# Fitting a minibinder to a Yersinia DUF6950 protein

How does a small helical protein hold on to a surface that mixes oily side chains, small hydroxyl groups and both kinds of charge? That is the problem posed by our target, a DUF6950 domain-containing protein from Yersinia. All structures and binding effects here are computed predictions, not experimental findings.

Target: MNHGRITSYLSQIMEEQFEFGKNDCHIMAFSVVDLILDTEYRLELIGKYKTSKAGFKHLAKTGTFKNITHLCQVLADQVEIPRDGDILLDGQHCSIYWMGKYLVLNEETNKYQIERYSHDDSTCLIYRIREGQ

Starting binder, 73 residues: MSLIEIFYRLEELYLETEDPELKLAVLEAKAAVFEAAMRAGELQKTFNDVPAENRESFYRFLEQVIEMDRAEQ

The two are predicted to dock like this:
Amino acid sequence: MNHGRITSYLSQIMEEQFEFGKNDCHIMAFSVVDLILDTEYRLELIGKYKTSKAGFKHLAKTGTFKNITHLCQVLADQVEIPRDGDILLDGQHCSIYWMGKYLVLNEETNKYQIERYSHDDSTCLIYRIREGQ
Amino acid sequence: MSLIEIFYRLEELYLETEDPELKLAVLEAKAAVFEAAMRAGELQKTFNDVPAENRESFYRFLEQVIEMDRAEQ
Repeated sequence: MNHGRITSYLSQIMEEQFEFGKNDCHIMAFSVVDLILDTEYRLELIGKYKTSKAGFKHLAKTGTFKNITHLCQVLADQVEIPRDGDILLDGQHCSIYWMGKYLVLNEETNKYQIERYSHDDSTCLIYRIREGQ
Repeated sequence: MSLIEIFYRLEELYLETEDPELKLAVLEAKAAVFEAAMRAGELQKTFNDVPAENRESFYRFLEQVIEMDRAEQ
């Protein structure tokens, strides 16, 4: 796994203003997948929508994966204990686990912030992308 | 044992440790091992992929992760 590239990406989006179709949670998850697998799935989302509803419709209609759950079912294994780069999935929301933390949108600042991961309190499913040979 | 293998062992220990002071020490050790692995070239592909303009943001993010656990002390 490319820890330096993933950490660099997560640090970049934490300094940006949140925008659907640029750095929303689906684009974040797809971008981390692309960094792990050396793919370009995020390009199907970037710049294609301006709202949450339009994003879900766009992905369902034209994406390689119908939604983030479908991506995880195809490309990942569900795990019990998170590691850096794992996708945290809770309903329609997703994030990336990194060094005991995960990213959450702060609506007051319109930027991502980190929050402490608590395994005992978590309701998330955890998905680890299967790396190739 | 390689530095990246040590890094993953420290990640497991971080999650298993309940004592906040020990969790912080493990997190700091994990960050130091990551930096050592980058400098030693074990993450050579990873290190070459981080653009120079993004390196400061990278270190700021890493520091934020550590500071959150320090603040919990």

The site spans a target helix carrying T7, S11, M14 and E15, strands carrying W98, K101, I114 and R116, and a loop carrying M99. Each mutant is compared with the reference, the best design so far.

## 1. R60→N

The predicted interaction between the target and the R60→N variant is essentially unaffected. In binder helix 3, R60 forms a salt bridge with target E15, while the shorter, neutral asparagine finds no lasting partner. The bridge seems dispensable here, and the reference stands.

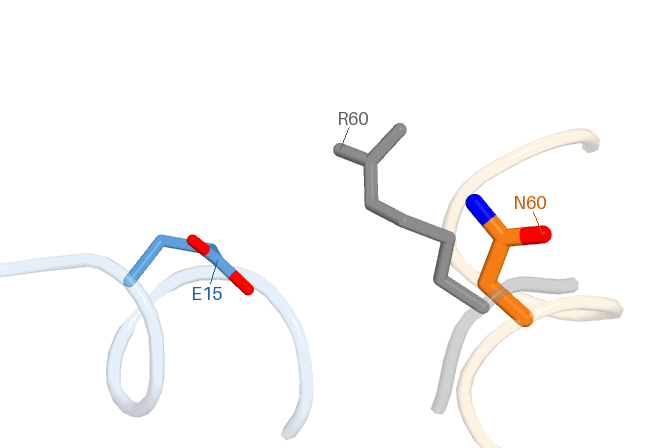
R60→N near target E15, with the old side chain gray, the new one orange and target residues blue. Dashes in these pictures mark polar contacts in a single prediction; only those that persist from model to model count as bonds in the text.

## 2. R9→L

Introduce R9→L and you get a large improvement in predicted binding. Neither side chain at this helix 1 position holds a target contact, but the pose shifts. Binder Y8 and E11 settle against target M99, and binder L15 against target G100. Binder F7 leaves target H3, and E11 leaves target R83 and D84. The benefit is probably indirect, through how the helix sits. This mutant becomes the reference.

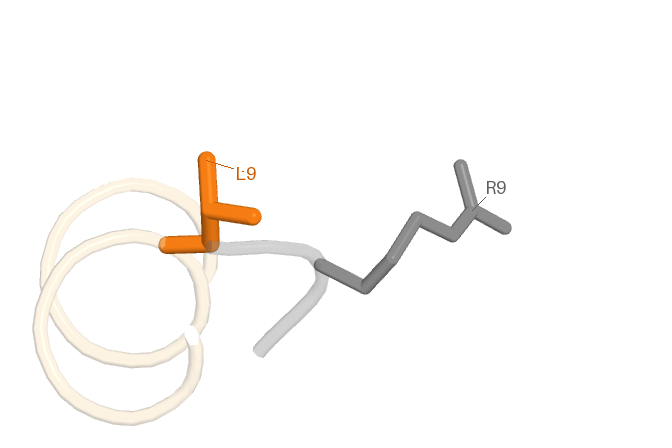
R9→L, with the old binder laid onto the new pose and no target residue close enough to draw.

## 3. L15→I and V65→T

Checked in silico, L15→I with V65→T looks like a major downgrade, with no reliable placement on the target. In the reference, L15 in helix 1 rests on target G100, and V65 in helix 3 on target M99. Isoleucine branches closer to the backbone, and threonine brings a hydroxyl to an oily contact. Either could be responsible, and neither is kept.

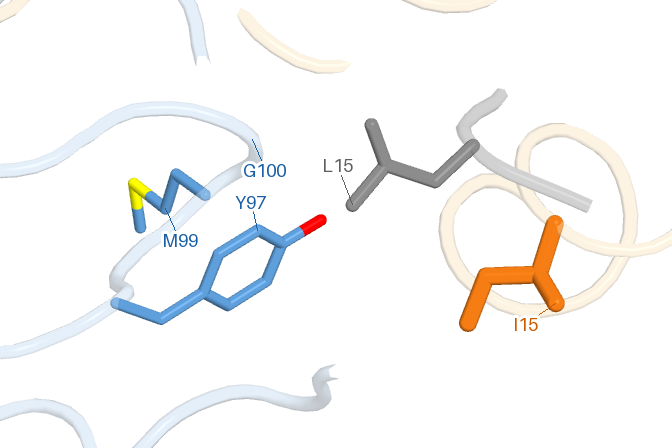
L15→I near target Y97, M99 and G100, with the variant laid onto the earlier pose.

## 4. Q64→E

Our model suggests that Q64→E severely hinders recognition of the target, leaving the binding geometry uncertain. Q64, in helix 3, only grazes target M14 and I114. Glutamate has nearly the same shape, so the likely cost is placing a charge beside hydrophobic side chains. Q64 stays.

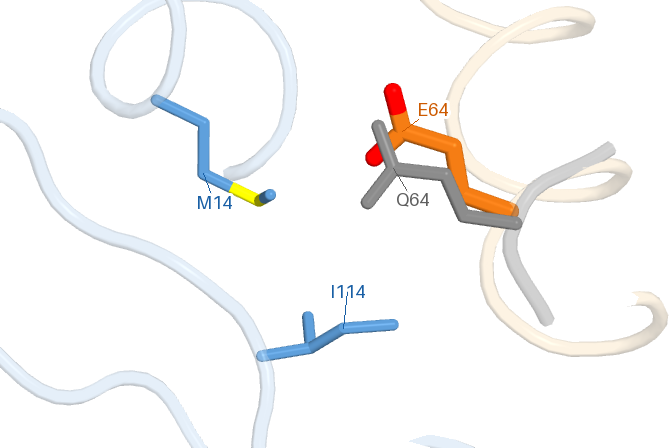
Q64→E beside target M14 and I114.

## 5. D69→R

D69→R, applied to this binder, is predicted to yield a much looser complex with no dependable pose. D69, in helix 3, pairs with target K101. Reversing the charge plausibly turns that attraction into repulsion, and the aspartate is retained.

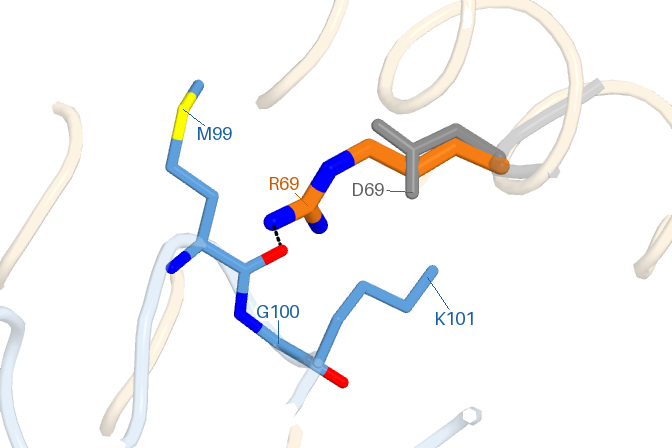
D69→R near target M99, G100 and K101.

## 6. E72→W

The E72→W variant shows far poorer predicted binding and cannot be docked convincingly. E72, at the end of helix 3, lies against target R116 and forms a salt bridge with it. Tryptophan can stack on arginine, but here a bulky neutral ring appears to be a poor substitute for the acid. E72 remains.

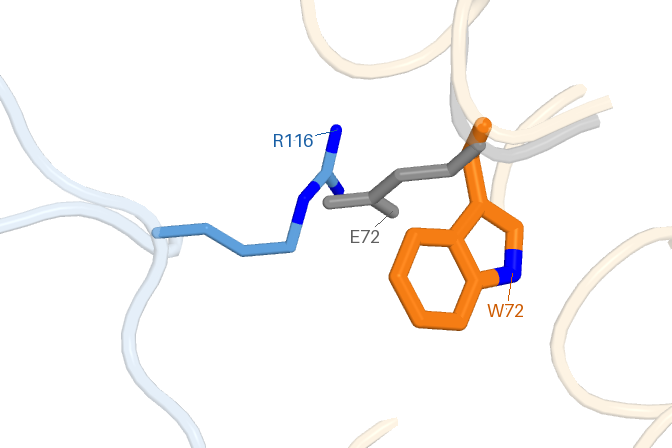
E72→W beside target R116.

## 7. Q44→A and Q64→E

The modelled interaction suffers badly with Q44→A and Q64→E together, and no trustworthy pose emerges. Binder Q44 sits in a loop without a persistent target contact, while Q64 skirts target M14 and I114. Since Q64→E alone is already damaging, we learn only that Q44→A does not rescue it. Both are dropped.

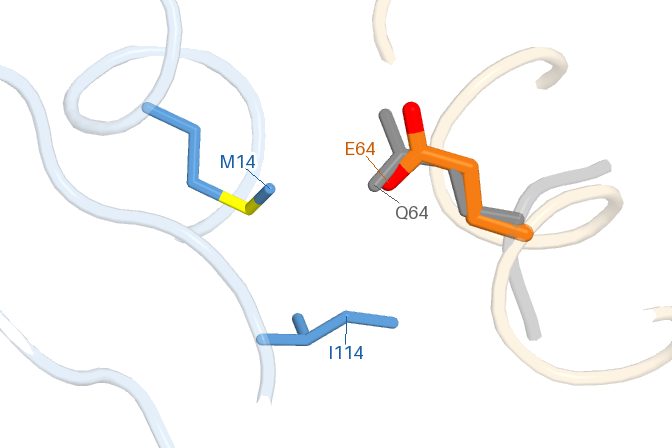
Q64→E, from the double mutant, beside target M14 and I114.

## 8. S57→A

Introduce S57→A and predicted binding declines steeply, with the binder's position left unresolved. S57, in helix 3, hydrogen bonds to target S11 and nestles against S11 and E15. Alanine lacks only the hydroxyl, which suggests that this small polar group helps align the helices. The serine stays.

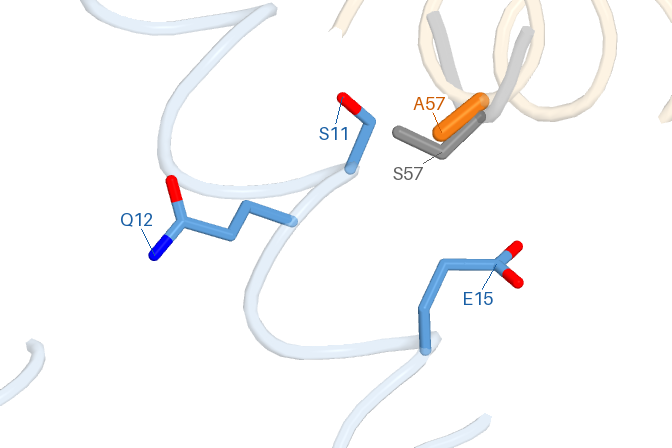
S57→A near target S11, Q12 and E15.

## 9. F61→L

In silico, F61→L looks like a severe downgrade, giving no credible bound arrangement. From helix 3, F61 reaches target T7, S11, M14, W98 and I114, bridging the target's helix and strands. Leucine is also hydrophobic, but probably cannot fill the space of the broad, flat ring. F61 is retained.

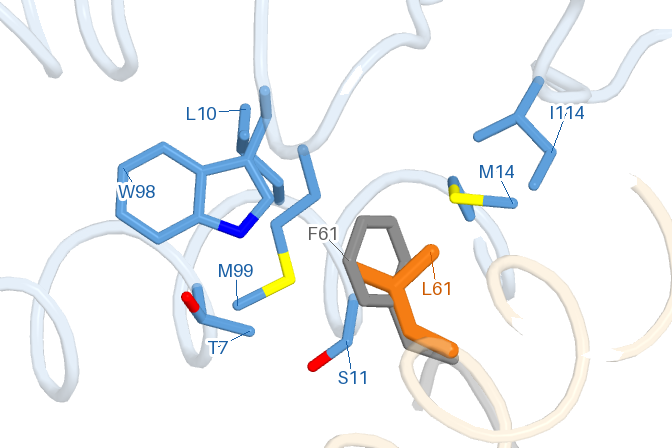
F61→L among target T7, L10, S11, M14, W98, M99 and I114.

## 10. D49→L and N54→S

Our model suggests that D49→L with N54→S greatly hinders recognition, and it offers no firm pose. Binder loop residue D49 hydrogen bonds to target N2 and pairs with target R5, while N54 in helix 3 hydrogen bonds to target S8. Leucine cannot make those polar bonds, and serine may be too short. We cannot separate their effects, and neither is adopted.

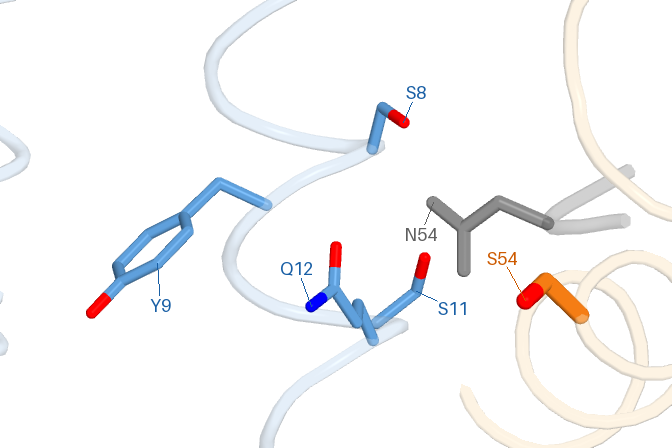
N54→S near target S8, Y9, S11 and Q12, with the variant laid onto the earlier pose.

## 11. Y8→W

Y8→W yields a binder predicted to hold the target more tightly. In helix 1, tyrosine lies against target H3 and M99 and hydrogen bonds to target T7. Tryptophan gives up that bond but keeps the packing, and its larger ring may cover the patch better. Elsewhere, binder N54 gains a hydrogen bond to target Q12 and binder L62 meets target T7. Binder L15 leaves target G100, and binder E11 approaches the like-charged target D84. This is the new reference.

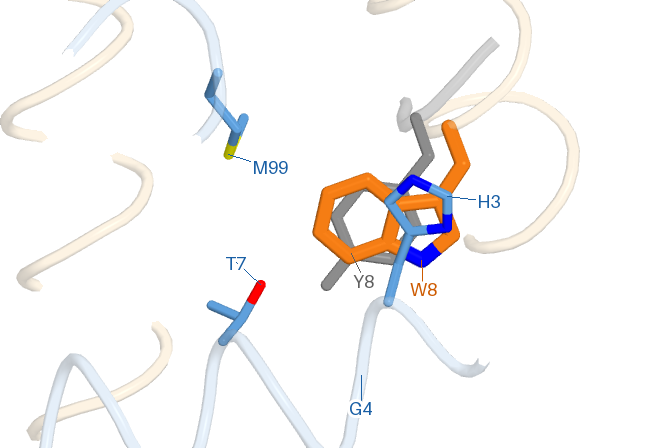
Y8→W near target H3, G4, T7 and M99.

## 12. L62→V

The L62→V variant shows better predicted binding. In helix 3, leucine presses on target T7 and M99, whereas valine only brushes them. Binder F61 now reaches M99 and binder V65 reaches target K101, so the smaller side chain may let its neighbors settle in. The gain comes despite losing the hydrogen bond from binder D49 to target N2 and the salt bridge from binder E72 to target R116. V62 is carried forward.

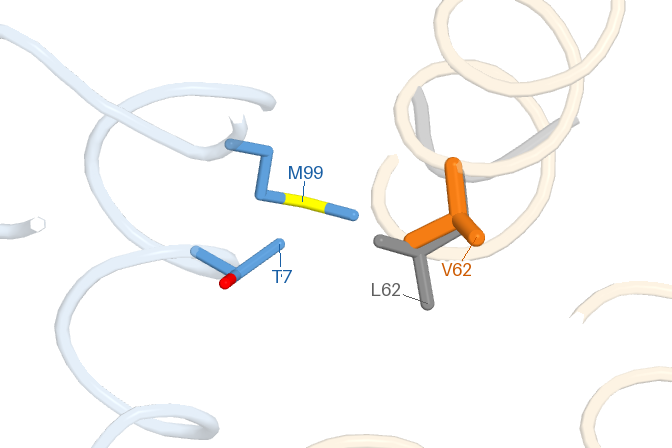
L62→V beside target T7 and M99.

## 13. D49→Y

The predicted interaction between the target and the D49→Y variant suffers greatly. Both side chains at this binder loop position rest on target N2, so the contacts do not explain the drop. A large ring may simply suit this polar edge poorly. D49 stays.

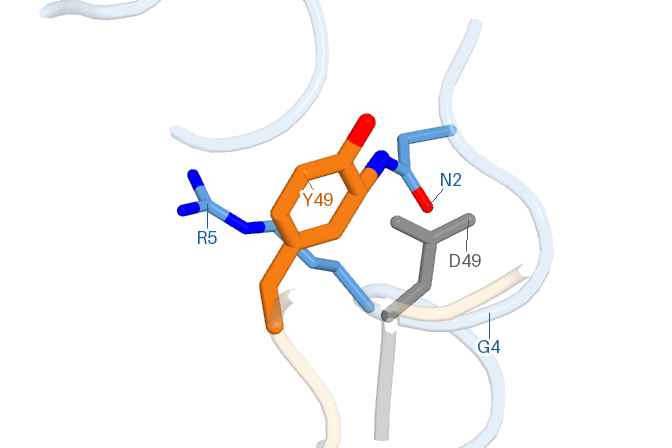
D49→Y near target N2, G4 and R5.

## 14. I4→L and E11→N

Introduce I4→L with E11→N and predicted binding improves. Both are in helix 1. Position 4 stays clear of the target, position 11 touches target M99 before and after, and binder F61 loses its M99 contact. Removing a negative charge near target D84 could help, but neither mutation is tested alone. Both enter the reference.

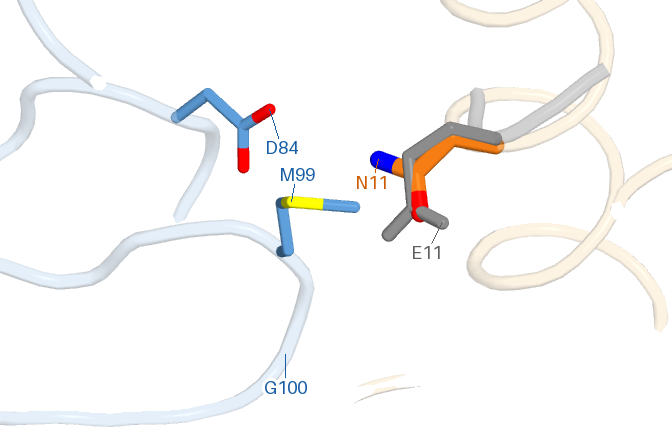
E11→N near target D84, M99 and G100.

## 15. E16→D

Checked in silico, E16→D looks like a wash. In helix 1, glutamate has no regular target partner, while aspartate forms a salt bridge with target R83. An exposed ion pair competes with water, which may be why it adds so little. The reference keeps E16.

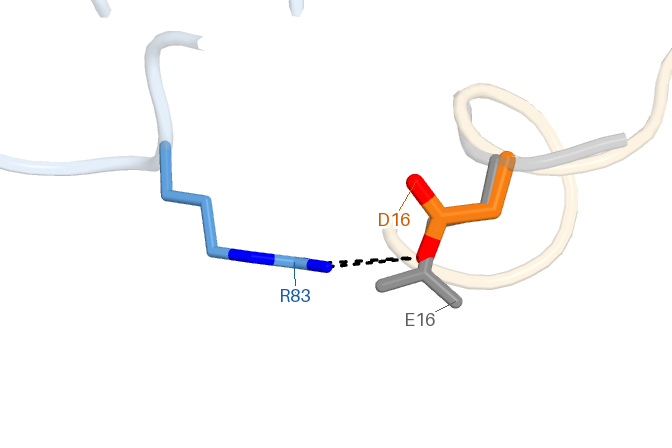
E16→D beside target R83.

## 16. D49→N

Our model suggests that D49→N leaves recognition about the same. In the reference loop, aspartate hydrogen bonds to target N2 and leans on target R5, while asparagine only skims R5. Set beside D49→Y, this suggests that small size and polarity matter more than charge here. The reference is unchanged.

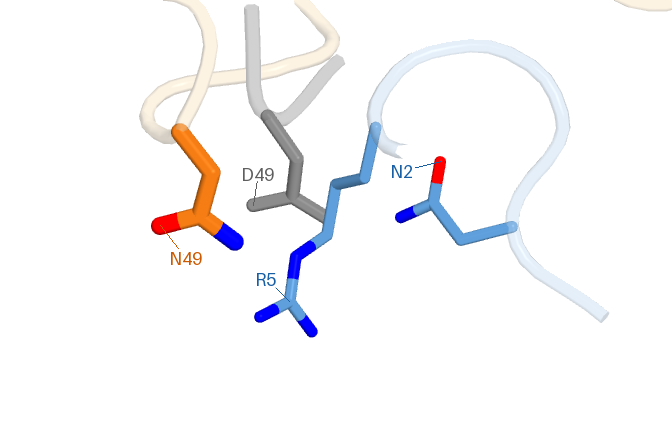
D49→N near target N2 and R5.

## The resulting design

The best design is mutant 14, carrying I4→L, Y8→W, R9→L, E11→N and L62→V. Its interface is confidently modelled, and it is predicted to bind far better than the starting binder.

Final binder: MSLLEIFWLLNELYLETEDPELKLAVLEAKAAVFEAAMRAGELQKTFNDVPAENRESFYRFVEQVIEMDRAEQ

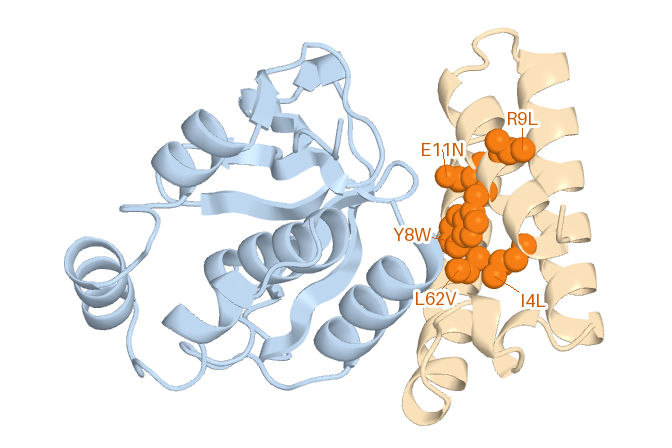
The final complex, with the target pale blue, the binder pale orange and side chains that differ from the start as orange spheres.

## What this target wants

The predictions favor an interface carried by binder helix 3. They favor an aromatic F61 between the target's helix and strands, a hydroxyl at S57 for target S11, a neutral Q64 beside target I114, and acids at D69 and E72 facing target K101 and R116. Binder V65 and M68 add nonpolar packing, and valine is preferred to leucine at 62.

In helix 1, the predictions favor a large ring at 8 over target H3, T7 and M99, and leucine at 9 despite its lack of direct contact. L4 and N11 are supported only as a pair. Binder loop position 49 suits a small polar residue, while salt bridges to target E15 and R83 appear optional.

The changes to avoid, on these predictions, are shrinking F61, removing the S57 hydroxyl, putting an acid at 64, reversing the charge at 69, and placing bulky rings at 49 or 72.